Designing a minibinder against an anti-sigma regulatory factor

The target is an anti-sigma regulatory factor (Ser/Thr protein kinase) from Pseudonocardia.

Target sequence: MDTGNETRSAALHWHLPPAPAAVGLVRRRLDAALRERDVPDEAHEAVLLVANELAANAVEHGEGSVDVDATFSDGSVRIAVRDASADPPRLRSPSPSSLRGRGLLVVDSLATRWNWSTDGAGKTVWAEVPTDRALDGAAQRP

Starting binder sequence: MIHIIVFELKNGNFIEFEIDEEKDTKFKAYYIENEDPEEPFATLDKNDDGSYSYSSFDLEKILKKEDRDEFEDALKKAVKLHKKLR

Co-folded model of the target and the binder:
Amino acid sequence: MDTGNETRSAALHWHLPPAPAAVGLVRRRLDAALRERDVPDEAHEAVLLVANELAANAVEHGEGSVDVDATFSDGSVRIAVRDASADPPRLRSPSPSSLRGRGLLVVDSLATRWNWSTDGAGKTVWAEVPTDRALDGAAQRP
Amino acid sequence: MIHIIVFELKNGNFIEFEIDEEKDTKFKAYYIENEDPEEPFATLDKNDDGSYSYSSFDLEKILKKEDRDEFEDALKKAVKLHKKLR
């Protein structure tokens, strides 16, 4: 009998209505998934913040239902958010003195990389967030 | 993969369906008001033909009469979405 080590799912998928309050449901379940994986506190908070910014942007500026995927790998999680709008997200960071578009600035500061794509019917914005504290490079910013 | 399918009710609350394809095929249904529910109010078992049946349920304690029709509609949509996501 396998008393096992019940394998945690490597992926979570949310299908959300276009309601701002639904974004909190992503945070709640993702928080549990990060705890199950013993993700360090700083990385844990970064993942939740990135997921919140991407999902909130899609619900606020997109159309229709929103799909969120969280995919866990060794040392990182990929958050991808899809909505039915073909319009690109704001691709440029606002100037440092501007408060507009701060959501993507947060994503850019916390993610190893992020980008977006479209298939004509909708767009996906995704970000990879490290799940350990000690990463190479100059991305160490509180 | 864990699928979490969320529907907004007319009263602003949510019904959340969760299925963990790696552990079992049961949908767990949660009613979301202002606090995190610790237990689902219903679980749904997958029948051999791919449909779902309730395995435990206390609709009358959790859902007002008007919300029950929305729950039934949401469940049909959740089953359909889950098939497409697989």

All structures and binding effects described here come from calculation, and none has been measured.

Candidate 1 makes the changes I2->R and E22->R in the starting binder, our first reference. Computed binding stays about level. In the binder's first strand, R2 keeps the backbone hydrogen bonds to target A11 and H13 and still rests against L12, but loses the contact with S9. Loop residue 22 trades its contact with target S9 for a hydrogen bond to the T7 backbone, and binder E16 and E18 gain interactions with target R29. Gains and losses may cancel, and neither change is kept.

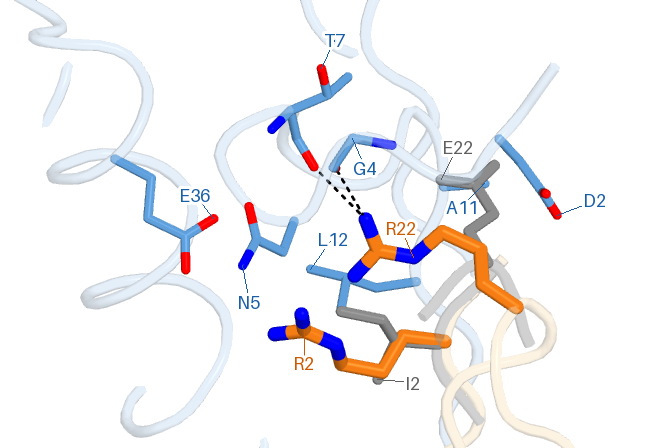
I2->R and E22->R near target T7, A11 and L12, with old side chains in gray, new ones in orange and target residues in blue. In every panel, a dashed line is a polar contact in that particular model; the text counts only contacts that most of the models share.

Candidate 2 carries V6->I and L59->E, and is predicted to strengthen binding. Like the valine before it, I6 in the first strand forms a backbone hydrogen bond with target H15 and lies against L16, P17 and L25. Its extra carbon may fill this nonpolar patch more fully. Loop position 59 has no lasting contact with the target in either form, which makes I6 the likelier cause, although the pair does not prove it. Both changes enter the reference.

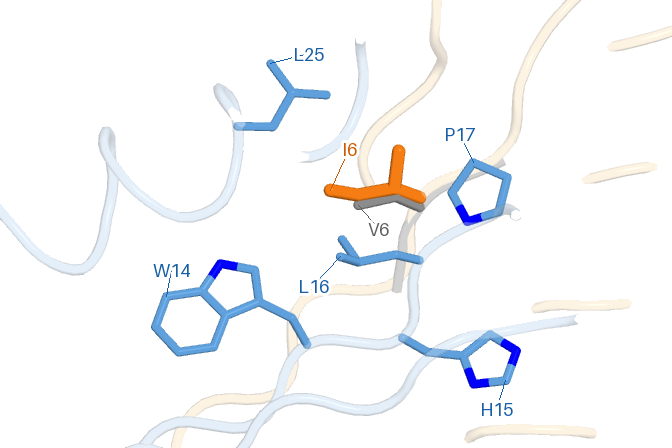
V6->I beside target H15, L16, P17 and L25.

With L81->P and L85->N in candidate 3, computed binding goes down. These leucines reach from the binder's helix to target H15 and H13, respectively, and neither replacement maintains the contact. Proline tends to disrupt helices, and asparagine offers little nonpolar surface to a histidine ring, so either could contribute. The leucines stay.

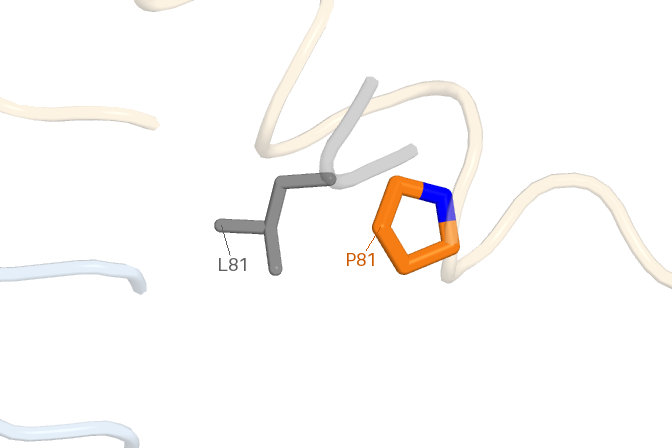
L81->P, with the old binder laid onto the new pose and no target residue near enough to draw.

Candidate 4 combines F14->L, Y30->Q and D36->E, and comes out behind in the prediction. From the second strand, F14 spreads over target P17, A19, A21, A22 and L25, where a loop meets a helix. Leucine only grazes P17 and A21, suggesting that it is too small for this broad surface. Binder position 30 stays off the interface and position 36 still meets target R28, but binder E16 loses its salt bridge to that arginine. The reference is unchanged.

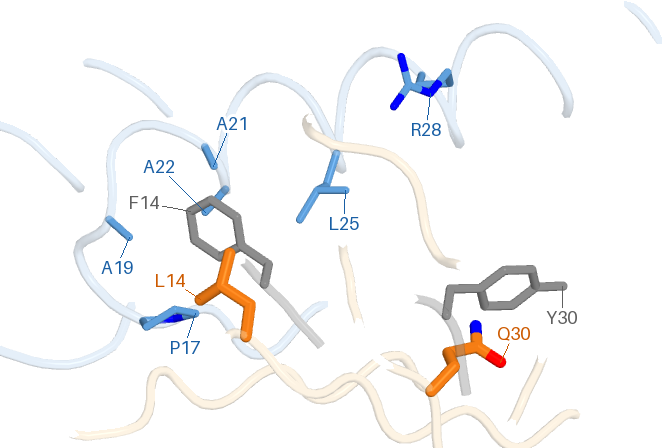
F14->L and Y30->Q with target P17, A19, A21, A22, L25 and R28.

Candidate 5, with F14->Q and E16->D, is expected to reduce affinity greatly. Glutamine merely brushes the target patch that phenylalanine covers, and its polar amide is a poor match for proline, alanine and leucine. Binder D16, a carbon shorter than glutamate, makes no salt bridge to target R28. Both losses may matter, and both changes are dropped.

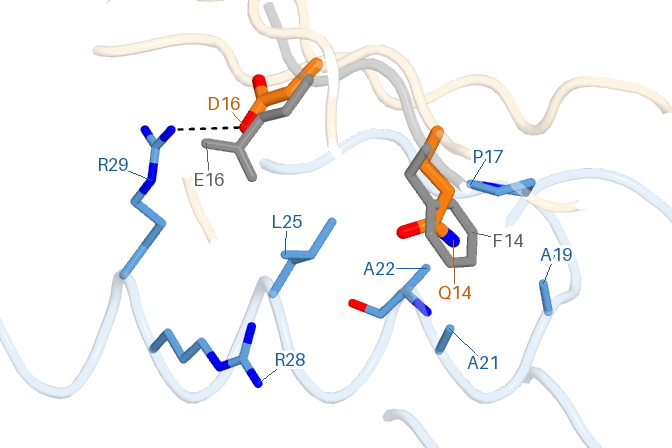
F14->Q and E16->D with target P17, A21, L25, R28 and R29.

Candidate 6 introduces I4->D and I5->G, and is strongly disfavored by the calculation. In the reference, binder I4 pairs through its backbone with target H13 and H15 and leans on W14 and R29, while binder I5 lies against target H15. The variant cannot be placed reliably on the target, so its contacts are unknown. Aspartate and glycine are poor strand formers and remove nonpolar surface, which plausibly undermines the pairing. Both isoleucines are retained.

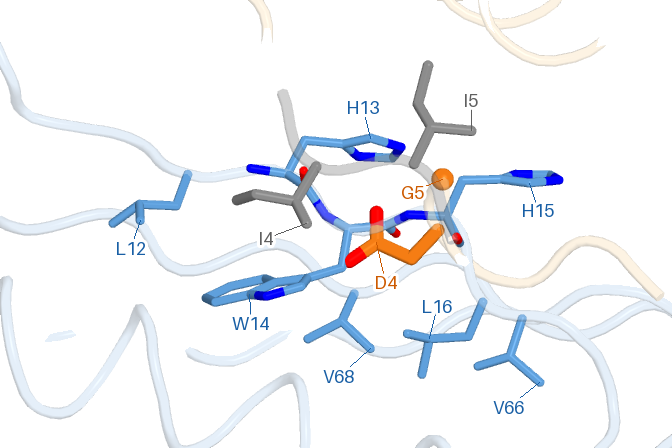
I4->D and I5->G laid onto the earlier pose, beside target H13, W14 and H15.

Candidate 7 pairs I4->A with I6->V and is predicted to weaken binding. The backbone hydrogen bonds survive at both positions, but A4 touches target W14 without reaching R29. V6 keeps the same neighbors with less bulk. New contacts from binder H3 to target H13 and from binder E16 to target R29 apparently fail to make up for the smaller side chains. The reference stands.

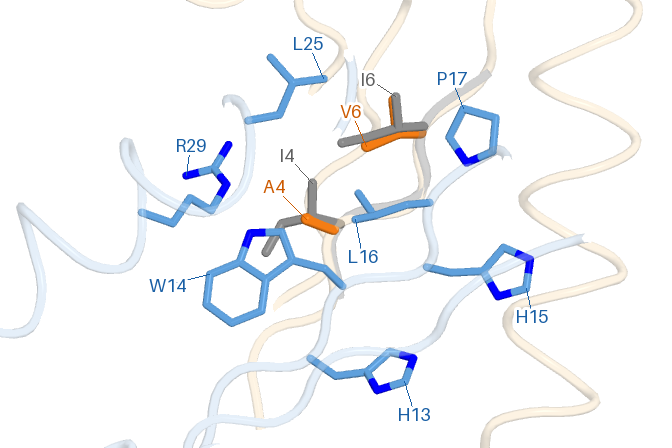
I4->A and I6->V facing target W14, L16, P17, L25 and R29.

For candidate 8, the changes are I2->F, I6->T and F7->Y, and computed binding goes down sharply. F2 keeps the earlier contacts and adds target R29, while position 7 only skims target P17 with either ring. T6 holds its backbone bond and its contact with target P17 but loses L16 and L25. A smaller, polar residue in that hydrophobic site is a likely cause, though the other changes may share the cost. None is kept.

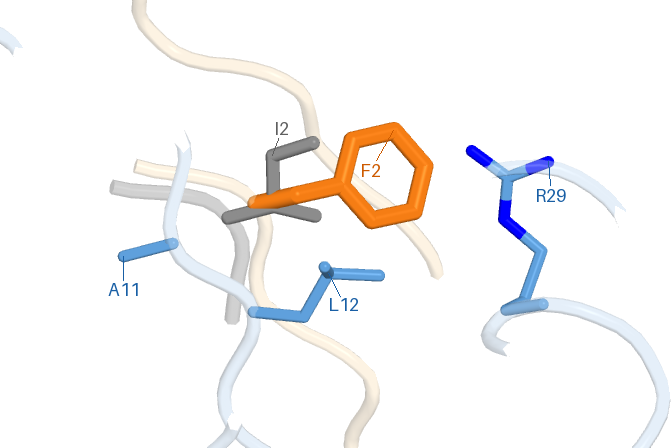
I2->F near target A11, L12 and R29.

Candidate 9 has I6->V and L81->E, a pair disfavored by the calculation. Valine again meets the same target residues with less volume. E81 stays against target H15 and adds a hydrogen bond to it, but also sits near the binder's own negatively charged D67. That repulsion, looser packing at position 6, or both may outweigh the new bond. The reference stays as it is.

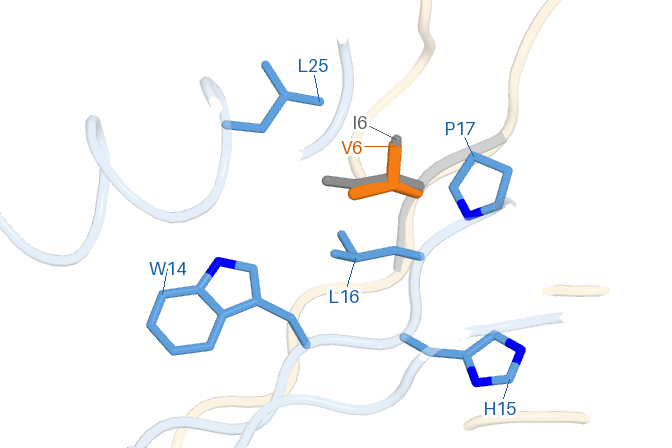
I6->V beside target H15, L16, P17 and L25.

Candidate 10 brings H3->I, N34->G and E35->D, and comes out ahead in the prediction. Binder H3 has only a glancing contact with target H13, whereas I3 settles against it. Isoleucine also suits a strand, so it may help in both ways. In the binder loop, position 34 remains off the interface and D35 just reaches target R28; their effects cannot be separated from that of I3. The salt bridge from binder E16 to target R28 disappears, suggesting that it is dispensable. This candidate becomes the reference.

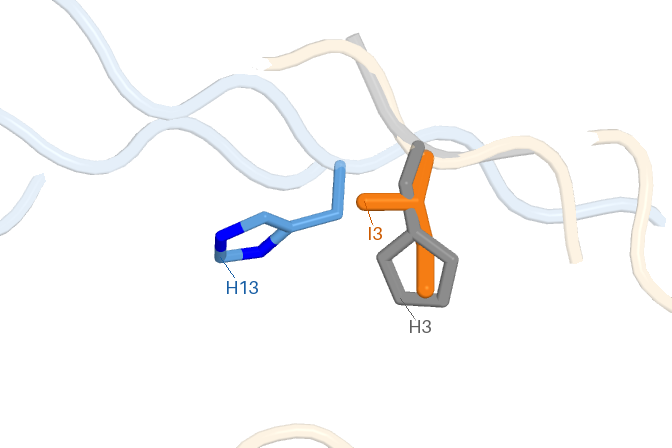
H3->I next to target H13.

Candidate 11 makes the changes I4->V and I6->K, and is predicted to weaken binding severely. No dependable bound structure emerges, so we can reason only from the old contacts. Lysine would bring a charge to target L16, P17 and L25, where I6 sits, and valine would offer less surface to target W14 and R29. Burying a charge is costly and may be the larger problem. Neither change goes forward.

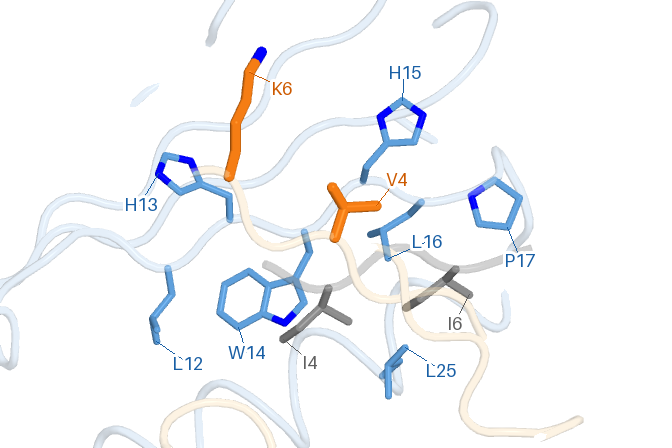
I4->V and I6->K with target W14, L16, P17 and L25.

Candidate 12, with K46->V and L81->I, is expected to enhance affinity. The contacts do not explain why: position 81 lies against target H15 before and after, and position 46 has no persistent target contact. Isoleucine may fit the histidine better, or valine may stabilize the binder's fourth strand. Both changes join the reference.

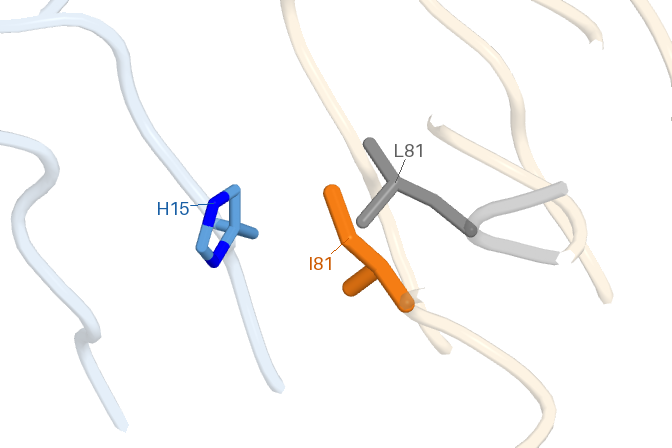
L81->I next to target H15.

Candidate 13 carries E22->S and E66->A, and predicted affinity is essentially unchanged. Loop residue 22 shifts its contact from target S9 to R8, while helix residue 66 stays clear of the target. Together with candidate 1, this suggests that position 22 tolerates quite different polar side chains. The reference is kept.

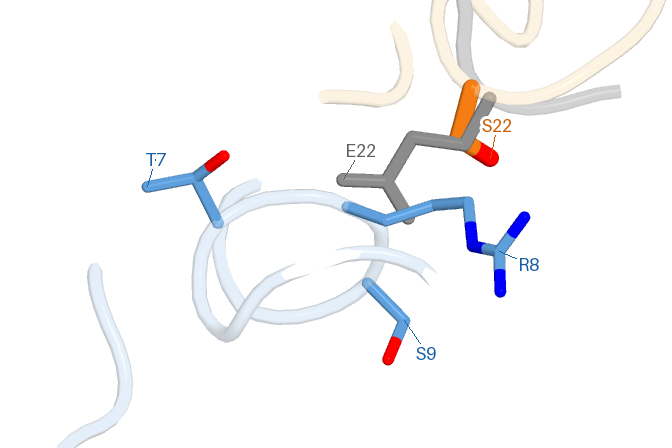
E22->S near target T7, R8 and S9.

Candidate 14 combines I3->N and E16->D, and computed binding goes down. N3 hardly reaches target H13, and binder F14 loses its contact with target P17. Position 16 has no stable target contact in either design. The lost packing at position 3 is therefore a plausible explanation, in line with candidate 10, though an indirect effect of D16 remains possible. Both changes are set aside.

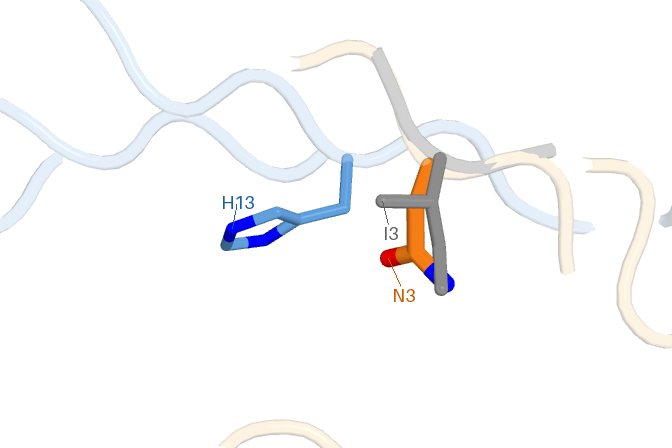
I3->N next to target H13.

Candidate 15 introduces I4->M and I6->A, and comes out behind in the prediction. M4 preserves the backbone pairing and the contacts with target W14 and R29. A6 keeps its backbone bond to target H15 but no longer reaches L16, P17 or L25. Binder I32 picks up a contact with target L25, apparently too little to compensate for the underfilled site. The reference holds.

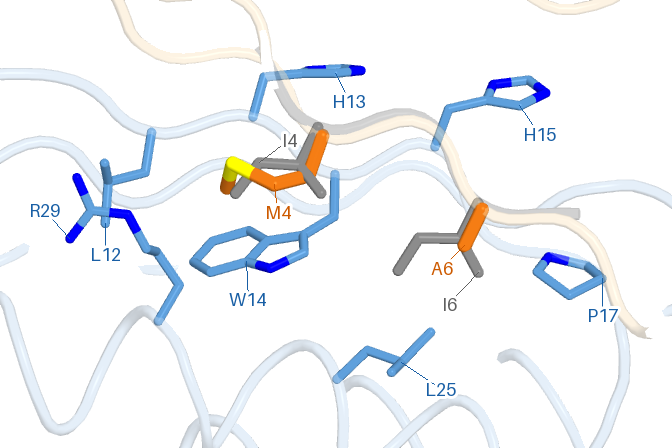
I4->M and I6->A with target W14, H15, P17, L25 and R29.

Candidate 16 pairs I4->R with E8->N and is expected to reduce affinity by a wide margin. R4 keeps the contacts of isoleucine but places a positive charge close to target R29. N8, like E8, rests on target P17. Binder E16 and D36 gain salt bridges to target R29, while binder F14 loses target P17 and A19. Repulsion and poorer aromatic packing probably outweigh the new bridges, and the changes are discarded.

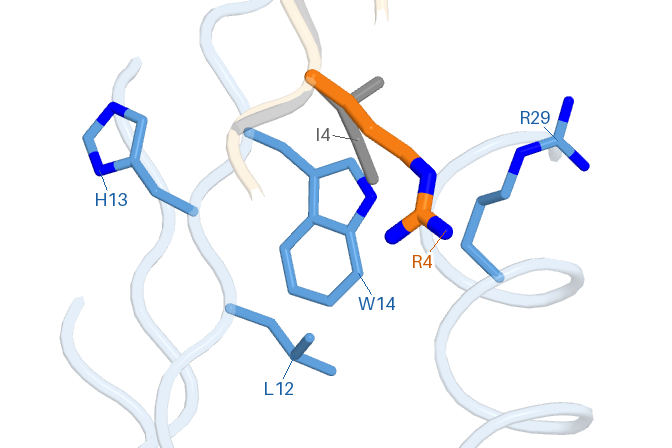
I4->R among target L12, H13, W14 and R29.

The best design overall is candidate 12, which is predicted to bind far better than the starting binder and has a confidently modelled interface. It carries H3->I, V6->I, N34->G, E35->D, K46->V, L59->E and L81->I.

Final binder sequence: MIIIIIFELKNGNFIEFEIDEEKDTKFKAYYIEGDDPEEPFATLDVNDDGSYSYSSFDEEKILKKEDRDEFEDALKKAVKIHKKLR

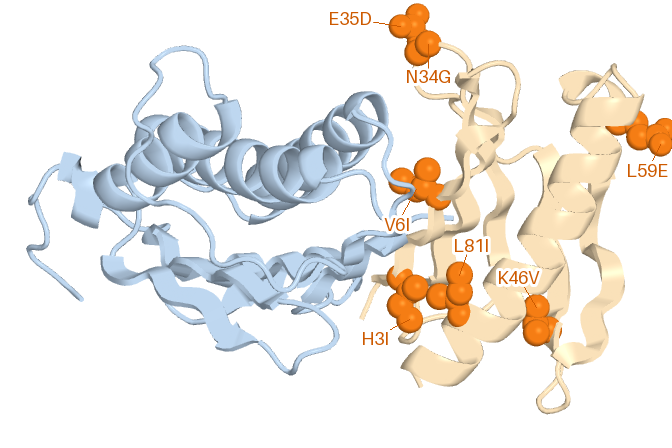
The final complex, with the target in pale blue, the binder in pale orange and side chains that differ from the start as orange spheres.

The predictions favor a binder whose first strand pairs with the backbone of target A11, H13 and H15 and carries hydrophobic, strand-forming side chains. Isoleucine is favored at binder position 6 against target L16, P17 and L25, at position 4 against target W14 and R29, and at positions 3 and 5 against target H13 and H15. Binder position 14 does best with a broad aromatic ring over the target patch from P17 to L25. From the binder's helix, nonpolar I81 and L85 further cover the two target histidines, while acidic D36 in a binder loop pairs with target R28. Because every change comes with others, these preferences for single positions are inferences.

The calculations disfavor designs with small, polar or charged residues in the middle of the pairing strand, a positive charge at position 4 beside target R29, loss of the ring at position 14, or proline and polar residues on the contacting face of the helix. Position 22 appears more forgiving. Added hydrogen bonds and salt bridges do not rescue predicted binding in candidates that give up central hydrophobic packing.